Shaping an antibody against the sulfur reduction protein DsrE

The surface of DsrE covered by this antibody fragment has three main parts: the end of a helix, a loop carrying a glutamate, and a largely hydrophobic patch where a strand leads into another helix. The antibody's heavy chain (HC) covers the first two and its light chain (LC) the third. All structures and binding outcomes here are computed, not measured.

The target sequence: MSDLKLVLHVSEADRWHAALGNLVNLTALDDVPDVRVVANGSAVYVLQGEHDQLSHMAKAAAKGVVFQVCQNSLKAHDIPEKALPEWAATVPNGVLALAEAQQGGFAYIKP

The starting antibody: VH: QVQLQESGPGLVAPSQSLSITCTVSGFSLEDSIVNWVRQPPGKGLEWLGMILSDEKTKYNSALKSRLSISKDNSKSQVFLKMNSLHTDDTARYYCARTGRGSLGYWGQGTTLTVSS VL: DIVLTQSPASLSASVGETVTITCRASGNAGFDLAWYQQKQGKSPQLLVYSRFGLADGVPSRFSGSGSGTQYSLKINSLQPEDFGSYYCQHRRTNPATFGGGTKLEIK

The two are predicted to dock like this:
């Protein structure tokens, strides 16, 4: 039960509503799995500024969800790394982060 | 500015219990993850556990039976309790706030000596 | 549980040299690996998060690398203020664990 590991892949900005619904349900479990989110593509646009979805992501992060953001996607969209919230971490390549998570036993979930 | 400050009893006898307080400022404890780490004299770092925003806890499995982490958001305080102390529990104890998925902000630590 | 083994346990180098400290994991650590610096008598400080990311204020002469089960911290053009102990940490599994540490002494 506690050995489950999930990696949610959010690659499009309009999929965050589904991903956040999944995170709310997962973090409400008594025995929360190891959950992380890899964001790439247009999904990275949502990870800046101040807005309701970002606030919900912050709540998930404070419950232990790891957020990994693709640096290549940030660069492609002219988003500086310092624009990201403090609870988000960058990885050089989101696709590699997904592959390495799966090699480490994370189940791949595409919301 | 993010600050964490540990305070504890300094000296405790074997078989007794430890309580260390981490007082925080410059961030919202209720929206944060706080960790406890210790370092025996001349040795490396050992992660003890953490408390999540919703007060769920995770512990180092080797120490889980002796550890309890709790918090009081209204006082901006996190508490580490450890039972059945041994001389091997002599260490500097740190609290640290998670940032970037890692231990981004550390207190200065407080020394605990377990001796008769 | 992932066990982290650091090498070397200690190392001496001169100002201006390049040094590399390694961290070997008993299982795939992915991007969940961090590096910390601890100067004598001080608290640890985050240097590198997610294997590659530099924490705020960390000079660019520090870099992290690695893949699979082997990870490295490289310090280019060593400065006098770089001496101290260095620790890797993995958060892939629960509990999180630290490596045994590497003490860096400046000649």
């Amino acid at each position: 039960m506690s050995d489950l590991k999930l990696v949610l892949h959010v690659s499009e900005a309009d999929r965050w509503h589904a991903a956040l619904g999944n995170l709310v349900n997962l973090t409400a479990l008594d025995d929360v799995p190891d959950v992380r989110v890899v964001a790439n593509g247009s999904a990275v646009y949502v990870l800046q500024g101040e807005h309701d979805q970002l606030s919900h992501m912050a709540k998930a992060a404070a419950k232990g969800v790891v957020f990994q953001v693709c640096q290549n996607s940030l660069k492609a969209h002219d988003i500086p790394e310092k624009a990201l919230p403090e609870w988000a971490a960058t990885v050089p390549n989101g696709v590699l982060a997904l592959a390495e998570a799966q090699q480490g036993g994370f189940a791949y979930i595409k919301p | 500015q993010v600050q964490l400050q540990e305070s504890g009893p300094g000296l405790v006898a074997p078989s007794q219990s430890l309580s260390i307080t981490c007082t925080v400022s410059g961030f919202s404890l209720e929206d944060s993850i706080v960790n406890w780490v210790r370092q025996p004299p001349g040795k490396g770092l050992e992660w003890l556990g953490m408390i999540l925003s919703d007060e769920k806890t995770k512990y180092n499995s080797a120490l889980k039976s002796r550890l309890s982490i709790s918090k009081d958001n209204s006082k901006s305080q996190v508490f580490l309790k450890m039972n059945s102390l041994h001389t091997d529990d002599t260490a500097r104890y740190y609290c640290a706030r998670t940032g970037r998925g890692s231990l981004g902000y550390w207190g200065q630590g407080t020394t605990l000596t377990v001796s008769s | 549980d992932i066990v982290l083994t650091q090498s070397p346990a200690s190392l001496s180098a001169s100002v201006g040299e390049t040094v590399t400290i390694t961290c070997r994991a008993s299982g795939n650590a992915g991007f969940d690996l961090a590096w910390y610096q601890q100067k004598q008598g001080k608290s640890p400080q985050l240097l590198v998060y997610s294997r590659f990311g530099l924490a705020d204020g960390v000079p660019s002469r520090f870099s992290g690398s690695g893949s699979g089960t082997q990870y490295s911290l490289k310090i280019n053009s060593l400065q006098p203020e770089d001496f101290g102990s260095y620790y890797c940490q993995h958060r892939r599994t629960n509990p999180a664990t630290f490596g045994g540490g590497t003490k860096l002494e400046i000649k």

Numbering runs sequentially along each chain rather than by an antibody scheme. Antibody residues are marked HC or LC, and unmarked residues belong to DsrE. Each round starts from the running best, and its substitutions carry forward only if the design ranks higher.

Round 1 tries HC K56R in CDR-H2, where the lysine rests against V32 and hydrogen-bonds to the backbones of T27 and L29. The design ranks about the same. Arginine keeps the V32 contact but bonds to the K63 backbone instead, apparently an even trade.

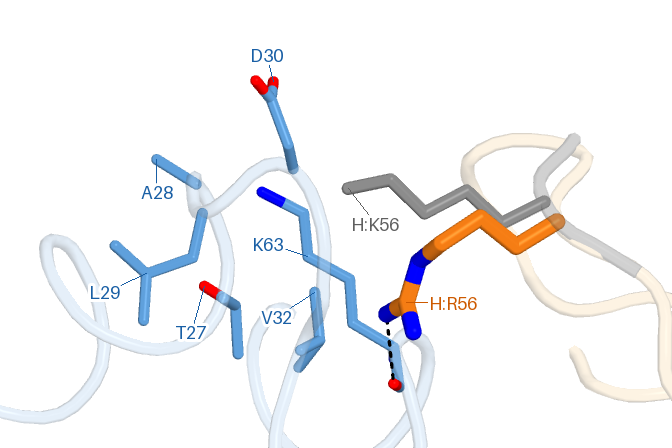
HC K56R near T27, L29, V32 and K63, with the old side chain gray, the new one orange and target residues blue. The close-ups each come from a single predicted structure, whose polar contacts are dashed; a bond that most other predictions lack is treated as absent in the text.

Round 2 makes HC G101N in CDR-H3, replacing a glycine that only grazes W87. Predicted affinity is higher, and this becomes the running best. Asparagine settles against the strand residue V66, while LC Y49 and LC S50 gain hydrogen bonds to T90. The new side chain probably fills unused space and may help seat the light chain.

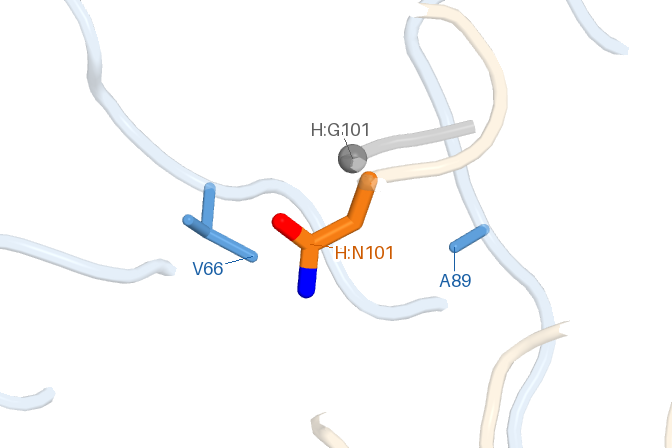
HC G101N with V66 and A89.

Round 3 combines HC L52E/D54R with LC R91Q. Both CDR-H2 residues lie against K63 at the helix end, while LC R91 has no lasting target contact. The design ranks lower. Both HC positions still touch K63, and HC R54 and HC K56 gain bonds to the T27 and D30 backbones, but HC Y105 loses its packing against E86. Placing arginine beside the positive K63 may contribute, though no substitution is isolated.

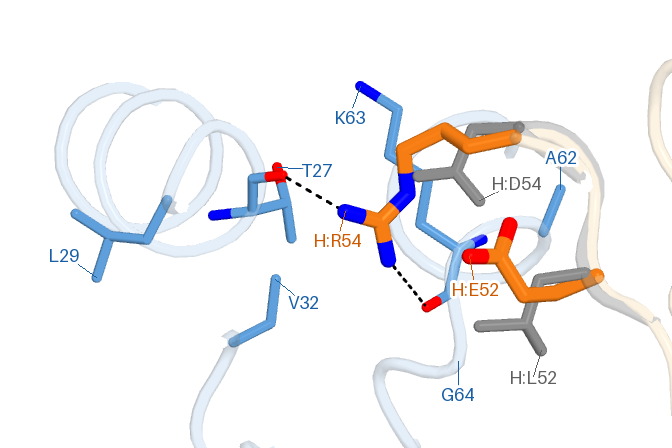
HC L52E/D54R with T27, V32 and K63.

Round 4 tests HC D31F/R100I with LC Y49N. HC D31 skims A62. HC R100, in CDR-H3, lies against the loop glutamate E86 and bonds to the backbones of P85, E86 and A88. The framework residue LC Y49 covers A89 and bonds to E81 and T90. Predicted affinity is far lower. HC F31 reaches K59 and HC I100 touches E86 and A89, but the three loop bonds vanish, LC N49 loses steady contact and LC S50 lets go of T90. The lost hydrogen bonds likely outweigh the new packing.

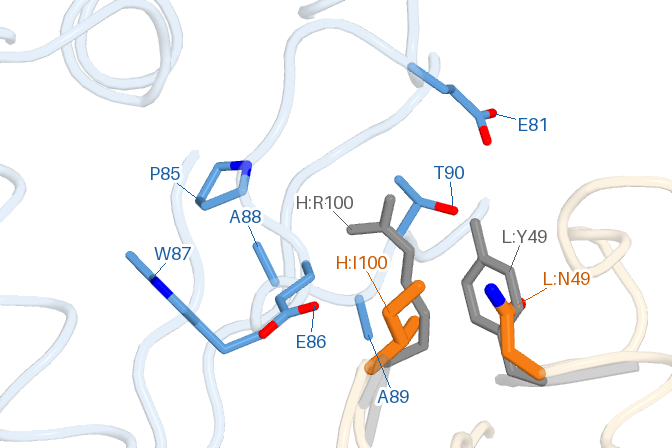
HC R100I and LC Y49N with E81, P85, E86, A88, A89 and T90.

In round 5, HC K58R replaces a CDR-H2 lysine with no regular partner on DsrE. The rank is essentially unchanged. Arginine reaches M1, but touching the end of the chain seems to add little.

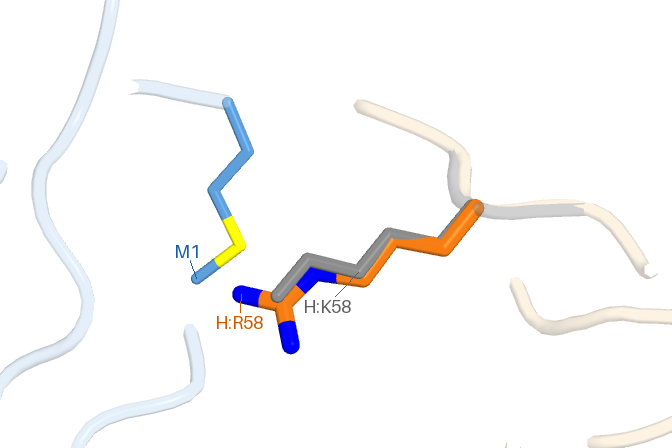
HC K58R with M1.

Round 6 makes HC I33Y/D54E/R100K. HC I33, in CDR-H1, sits against A62, HC D54 against K63, and HC R100 along the E86 loop. This design ranks far lower. Tyrosine and glutamate hardly engage the helix end, and lysine retains only the backbone bond with E86. Loosening two parts of the interface at once is a plausible cause.

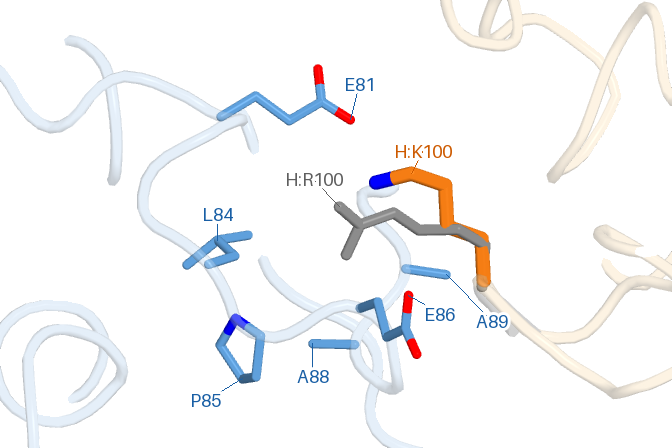
HC R100K with P85, E86 and A88.

Round 7 shortens the leucine lying against K63 with HC L52V. Predicted affinity holds about level. Valine still reaches K63, which may be all this position needs. Elsewhere, LC D32 gains a bond to Q68 and HC R100 loses its bond to P85.

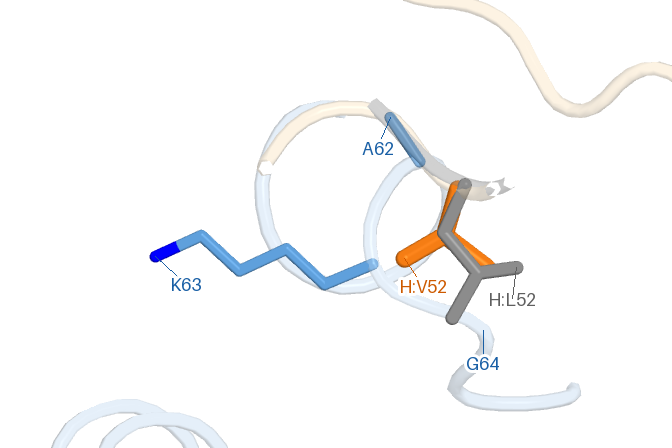
HC L52V with A62, K63 and G64.

Round 8 tries LC D32P/R51F/R91P, one substitution in each light-chain CDR. LC D32 and LC R51 form salt bridges with R36 and E100, and LC R91 has no stable contact. The design ranks alongside the running best. Both bridges disappear and LC F31 loses some packing, but LC F51 meets P92, HC N101 bonds to the F67 backbone and LC N28 bonds to Q103. Gains and losses may cancel.

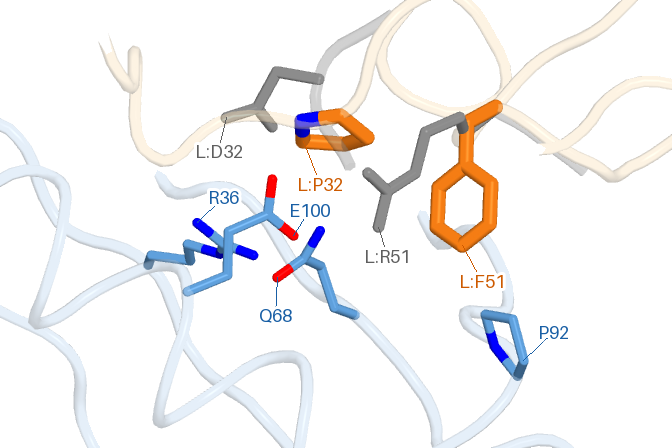
LC D32P/R51F with R36, Q68, P92 and E100.

Round 9 makes HC R100W, replacing the arginine that holds the E86 loop. There is little change in rank. Tryptophan gives up the bonds to P85 and A88 but keeps both the packing and the backbone bond with E86, suggesting that a large side chain can serve here without a charge.

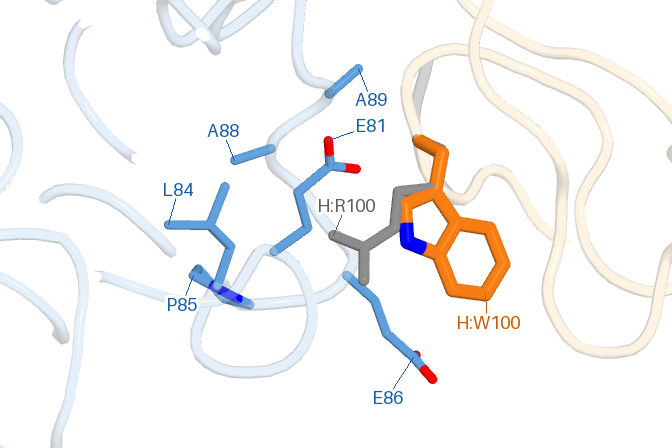
HC R100W with P85, E86 and A88.

In round 10, LC R51H changes the CDR-L2 arginine paired with E100. Predicted affinity is about the same. Histidine makes no lasting contact, but neighboring LC F52 gains packing against Q71, T90 and V91, perhaps making up for the salt bridge.

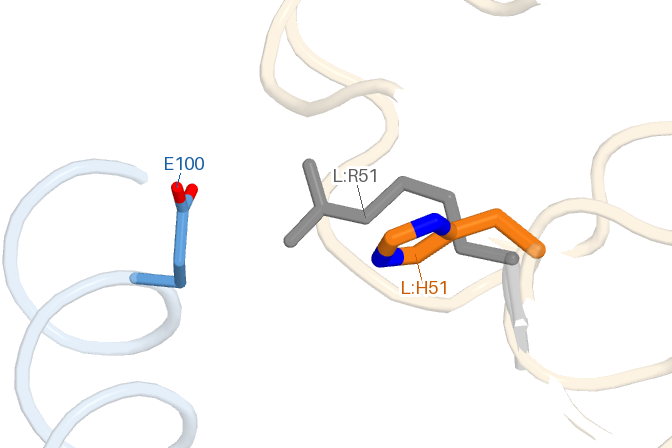
LC R51H with E100.

Round 11 tests LC S50T, at a CDR-L2 serine bonded to the T90 backbone. The ranking stays level. Threonine preserves that bond and adds a contact with V91 that appears too modest to matter.

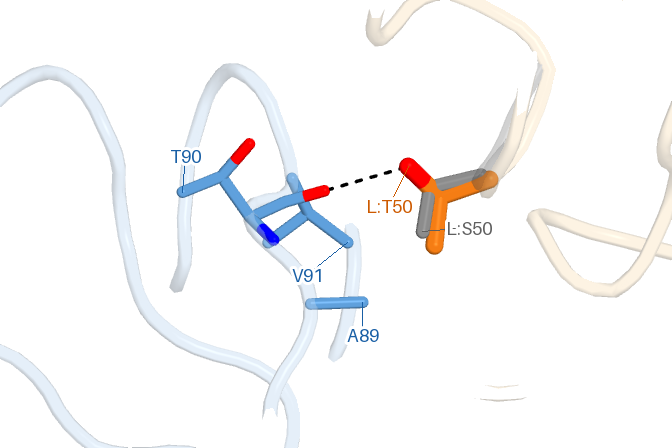
LC S50T with A89, T90 and V91.

Round 12 combines HC S32A/K56R/G104L. In the running best, HC S32 only brushes A62, HC K56 only skims T27, L29, D30 and V32, and HC G104 in CDR-H3 has no steady partner. The design ranks higher, and all three substitutions enter the running best. Alanine still just brushes A62, arginine meets V32 and bonds to the K63 backbone, and leucine lies against E86. Since HC K56R alone is neutral in round 1, the leucine's added packing is an appealing explanation, but it is not tested separately.

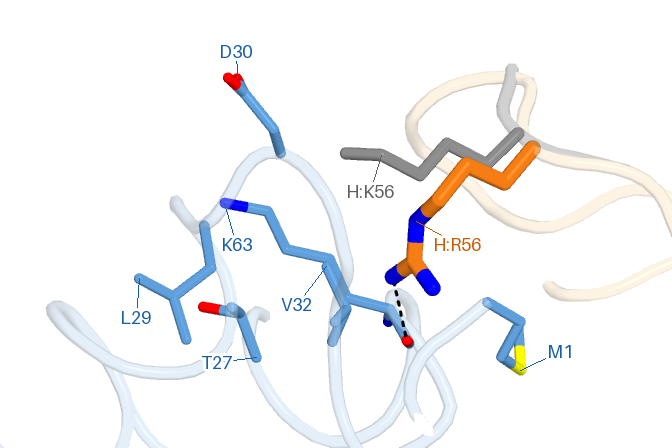
HC K56R with T27, L29, D30, V32 and K63.

Round 13 makes HC I33F/L52R/N101G, at residues touching A62, K63 and V66 respectively. Predicted affinity is far lower. Phenylalanine contacts A62 and G64, but arginine scarcely reaches the helix end, glycine gives up V66, and HC R100 loses its packing against E86. Undoing round 2 probably accounts for part of the drop, and a positive charge near K63 may add to it.

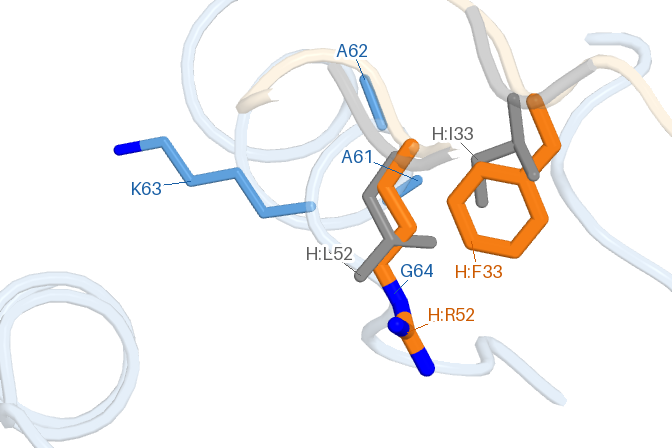
HC I33F/L52R with A61, A62, K63 and G64.

Round 14 joins HC R100Y with LC F52V/R92T. HC R100 holds the E86 loop and LC F52 rests on P92. LC R92, in CDR-L3, bonds to the E100 backbone but sits near the like-charged R36. The result ranks about the same. Tyrosine keeps the E86 contacts, valine keeps P92, and threonine disengages. LC F31 loses E100, while LC N28 gains Q103 and LC T93 gains D34, so the changes seem to balance.

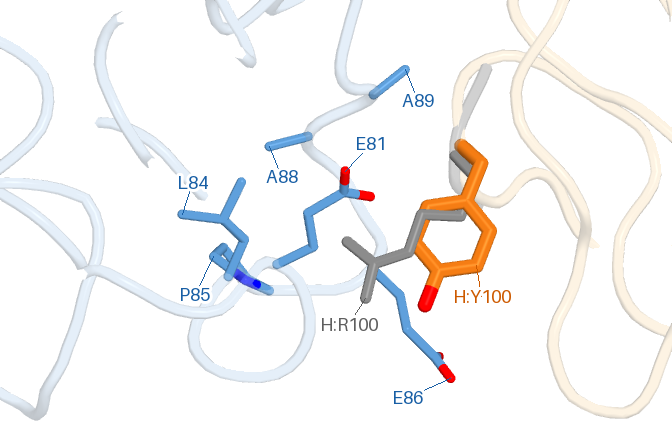
HC R100Y with P85, E86 and A88.

Round 15 tries HC S53F in CDR-H2. The serine nestles against A62 and bonds to its backbone through both main chain and side chain. The design ranks lower. Phenylalanine keeps the main-chain bond and touches A62 and K63, but has no hydroxyl. Helix ends expose backbone groups that need polar partners, which likely explains why extra packing does not compensate.

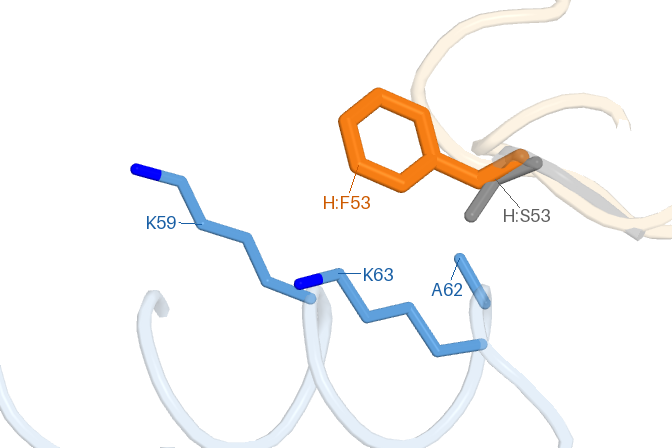
HC S53F with K59, A62 and K63.

Round 16 pairs HC K58R with LC F52V/R92S. HC K58 has no steady contact, LC F52 touches P92, and LC R92 bonds to the E100 backbone near R36. Predicted affinity hardly moves. Valine maintains the P92 contact, and neither HC R58 nor LC S92 holds on to DsrE. Relief from charge repulsion may offset the lost bond.

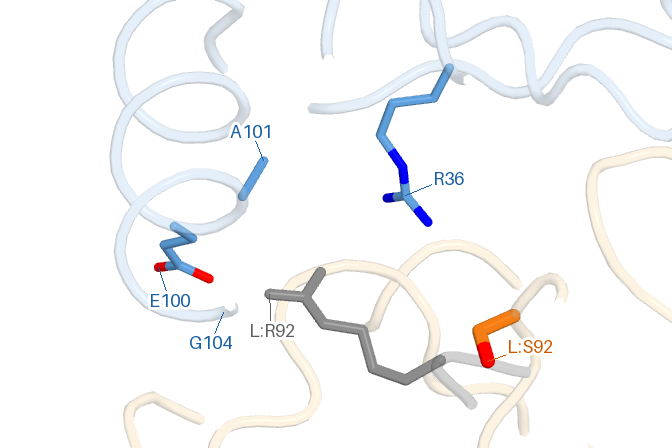
LC R92S with R36, E100 and A101.

In round 17, LC S50Q replaces the serine bonded to the T90 backbone. It ranks level with the running best. Glutamine bonds to Q68 instead and lies against A89 and V91, while LC R92 loses its E100 bond. This spot seems to accept several polar arrangements.

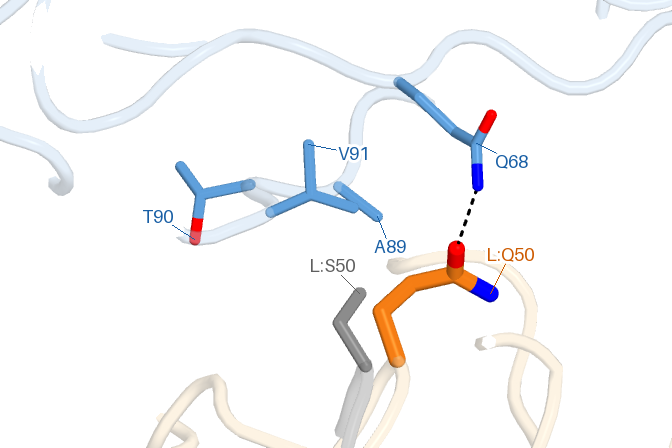
LC S50Q with Q68, A89, T90 and V91.

Round 18 makes LC F31K in CDR-L1, where the ring lies across V91, P92, L96, A97 and E100. Predicted affinity is lower. Lysine touches only E100, and LC R92 loses its backbone bond there. A flexible, charged side chain is probably a poor cover for this mostly hydrophobic patch, even with a glutamate nearby.

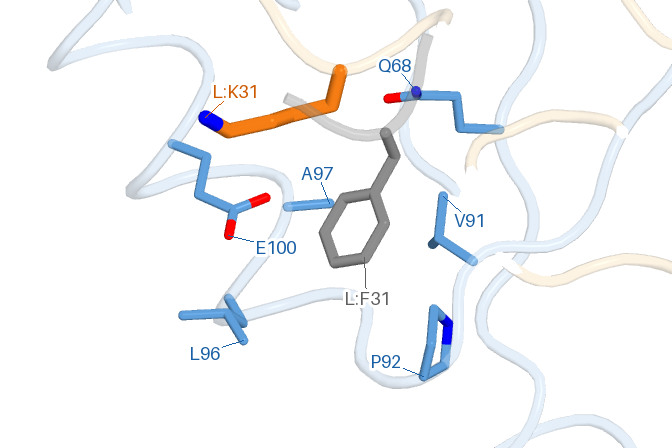
LC F31K with V91, P92, L96, A97 and E100.

The best design overall comes from round 12 and carries HC S32A/K56R/G101N/G104L with an unchanged light chain. It ranks higher than the start, and its interface is predicted with confidence.

Its sequence: VH: QVQLQESGPGLVAPSQSLSITCTVSGFSLEDAIVNWVRQPPGKGLEWLGMILSDERTKYNSALKSRLSISKDNSKSQVFLKMNSLHTDDTARYYCARTGRNSLLYWGQGTTLTVSS VL: DIVLTQSPASLSASVGETVTITCRASGNAGFDLAWYQQKQGKSPQLLVYSRFGLADGVPSRFSGSGSGTQYSLKINSLQPEDFGSYYCQHRRTNPATFGGGTKLEIK

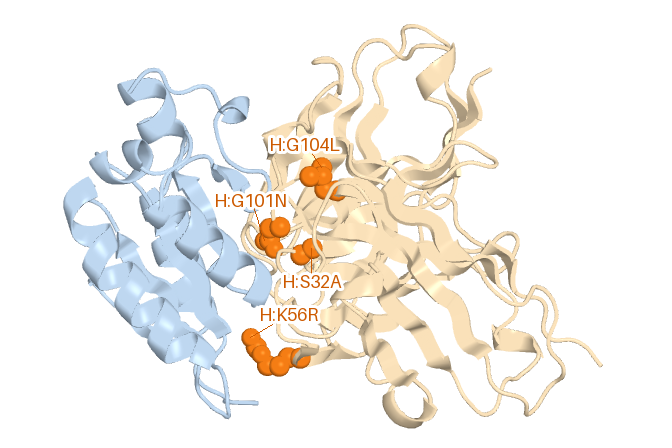
The final complex, with DsrE pale blue, the antibody pale orange and the side chains that differ from the start as orange spheres.

At DsrE's helix end, the predictions favor a small hydrogen-bonding serine at HC 53, supported by aliphatic side chains: isoleucine at HC 33 and leucine or valine at HC 52. In CDR-H3, they favor asparagine over glycine at HC 101, facing V66. The best design surrounds E86 with a salt bridge from HC R97, a hydrogen bond from HC Y105, and packing from HC L104 and a large residue at HC 100, where arginine, tryptophan and tyrosine all serve. On the light chain, the predictions favor phenylalanine at LC 31 over the hydrophobic patch, with LC Y49 and a polar residue at LC 50 along the neighboring strand. The light-chain salt bridges appear replaceable.

The clearest things to avoid are a bulky nonpolar ring at HC 53 and lysine at LC 31. Aromatics at HC 33, charges at HC 52, isoleucine or lysine at HC 100 and asparagine at LC 49 also appear only in lower-ranking designs, though always alongside other substitutions, so their individual effects remain uncertain.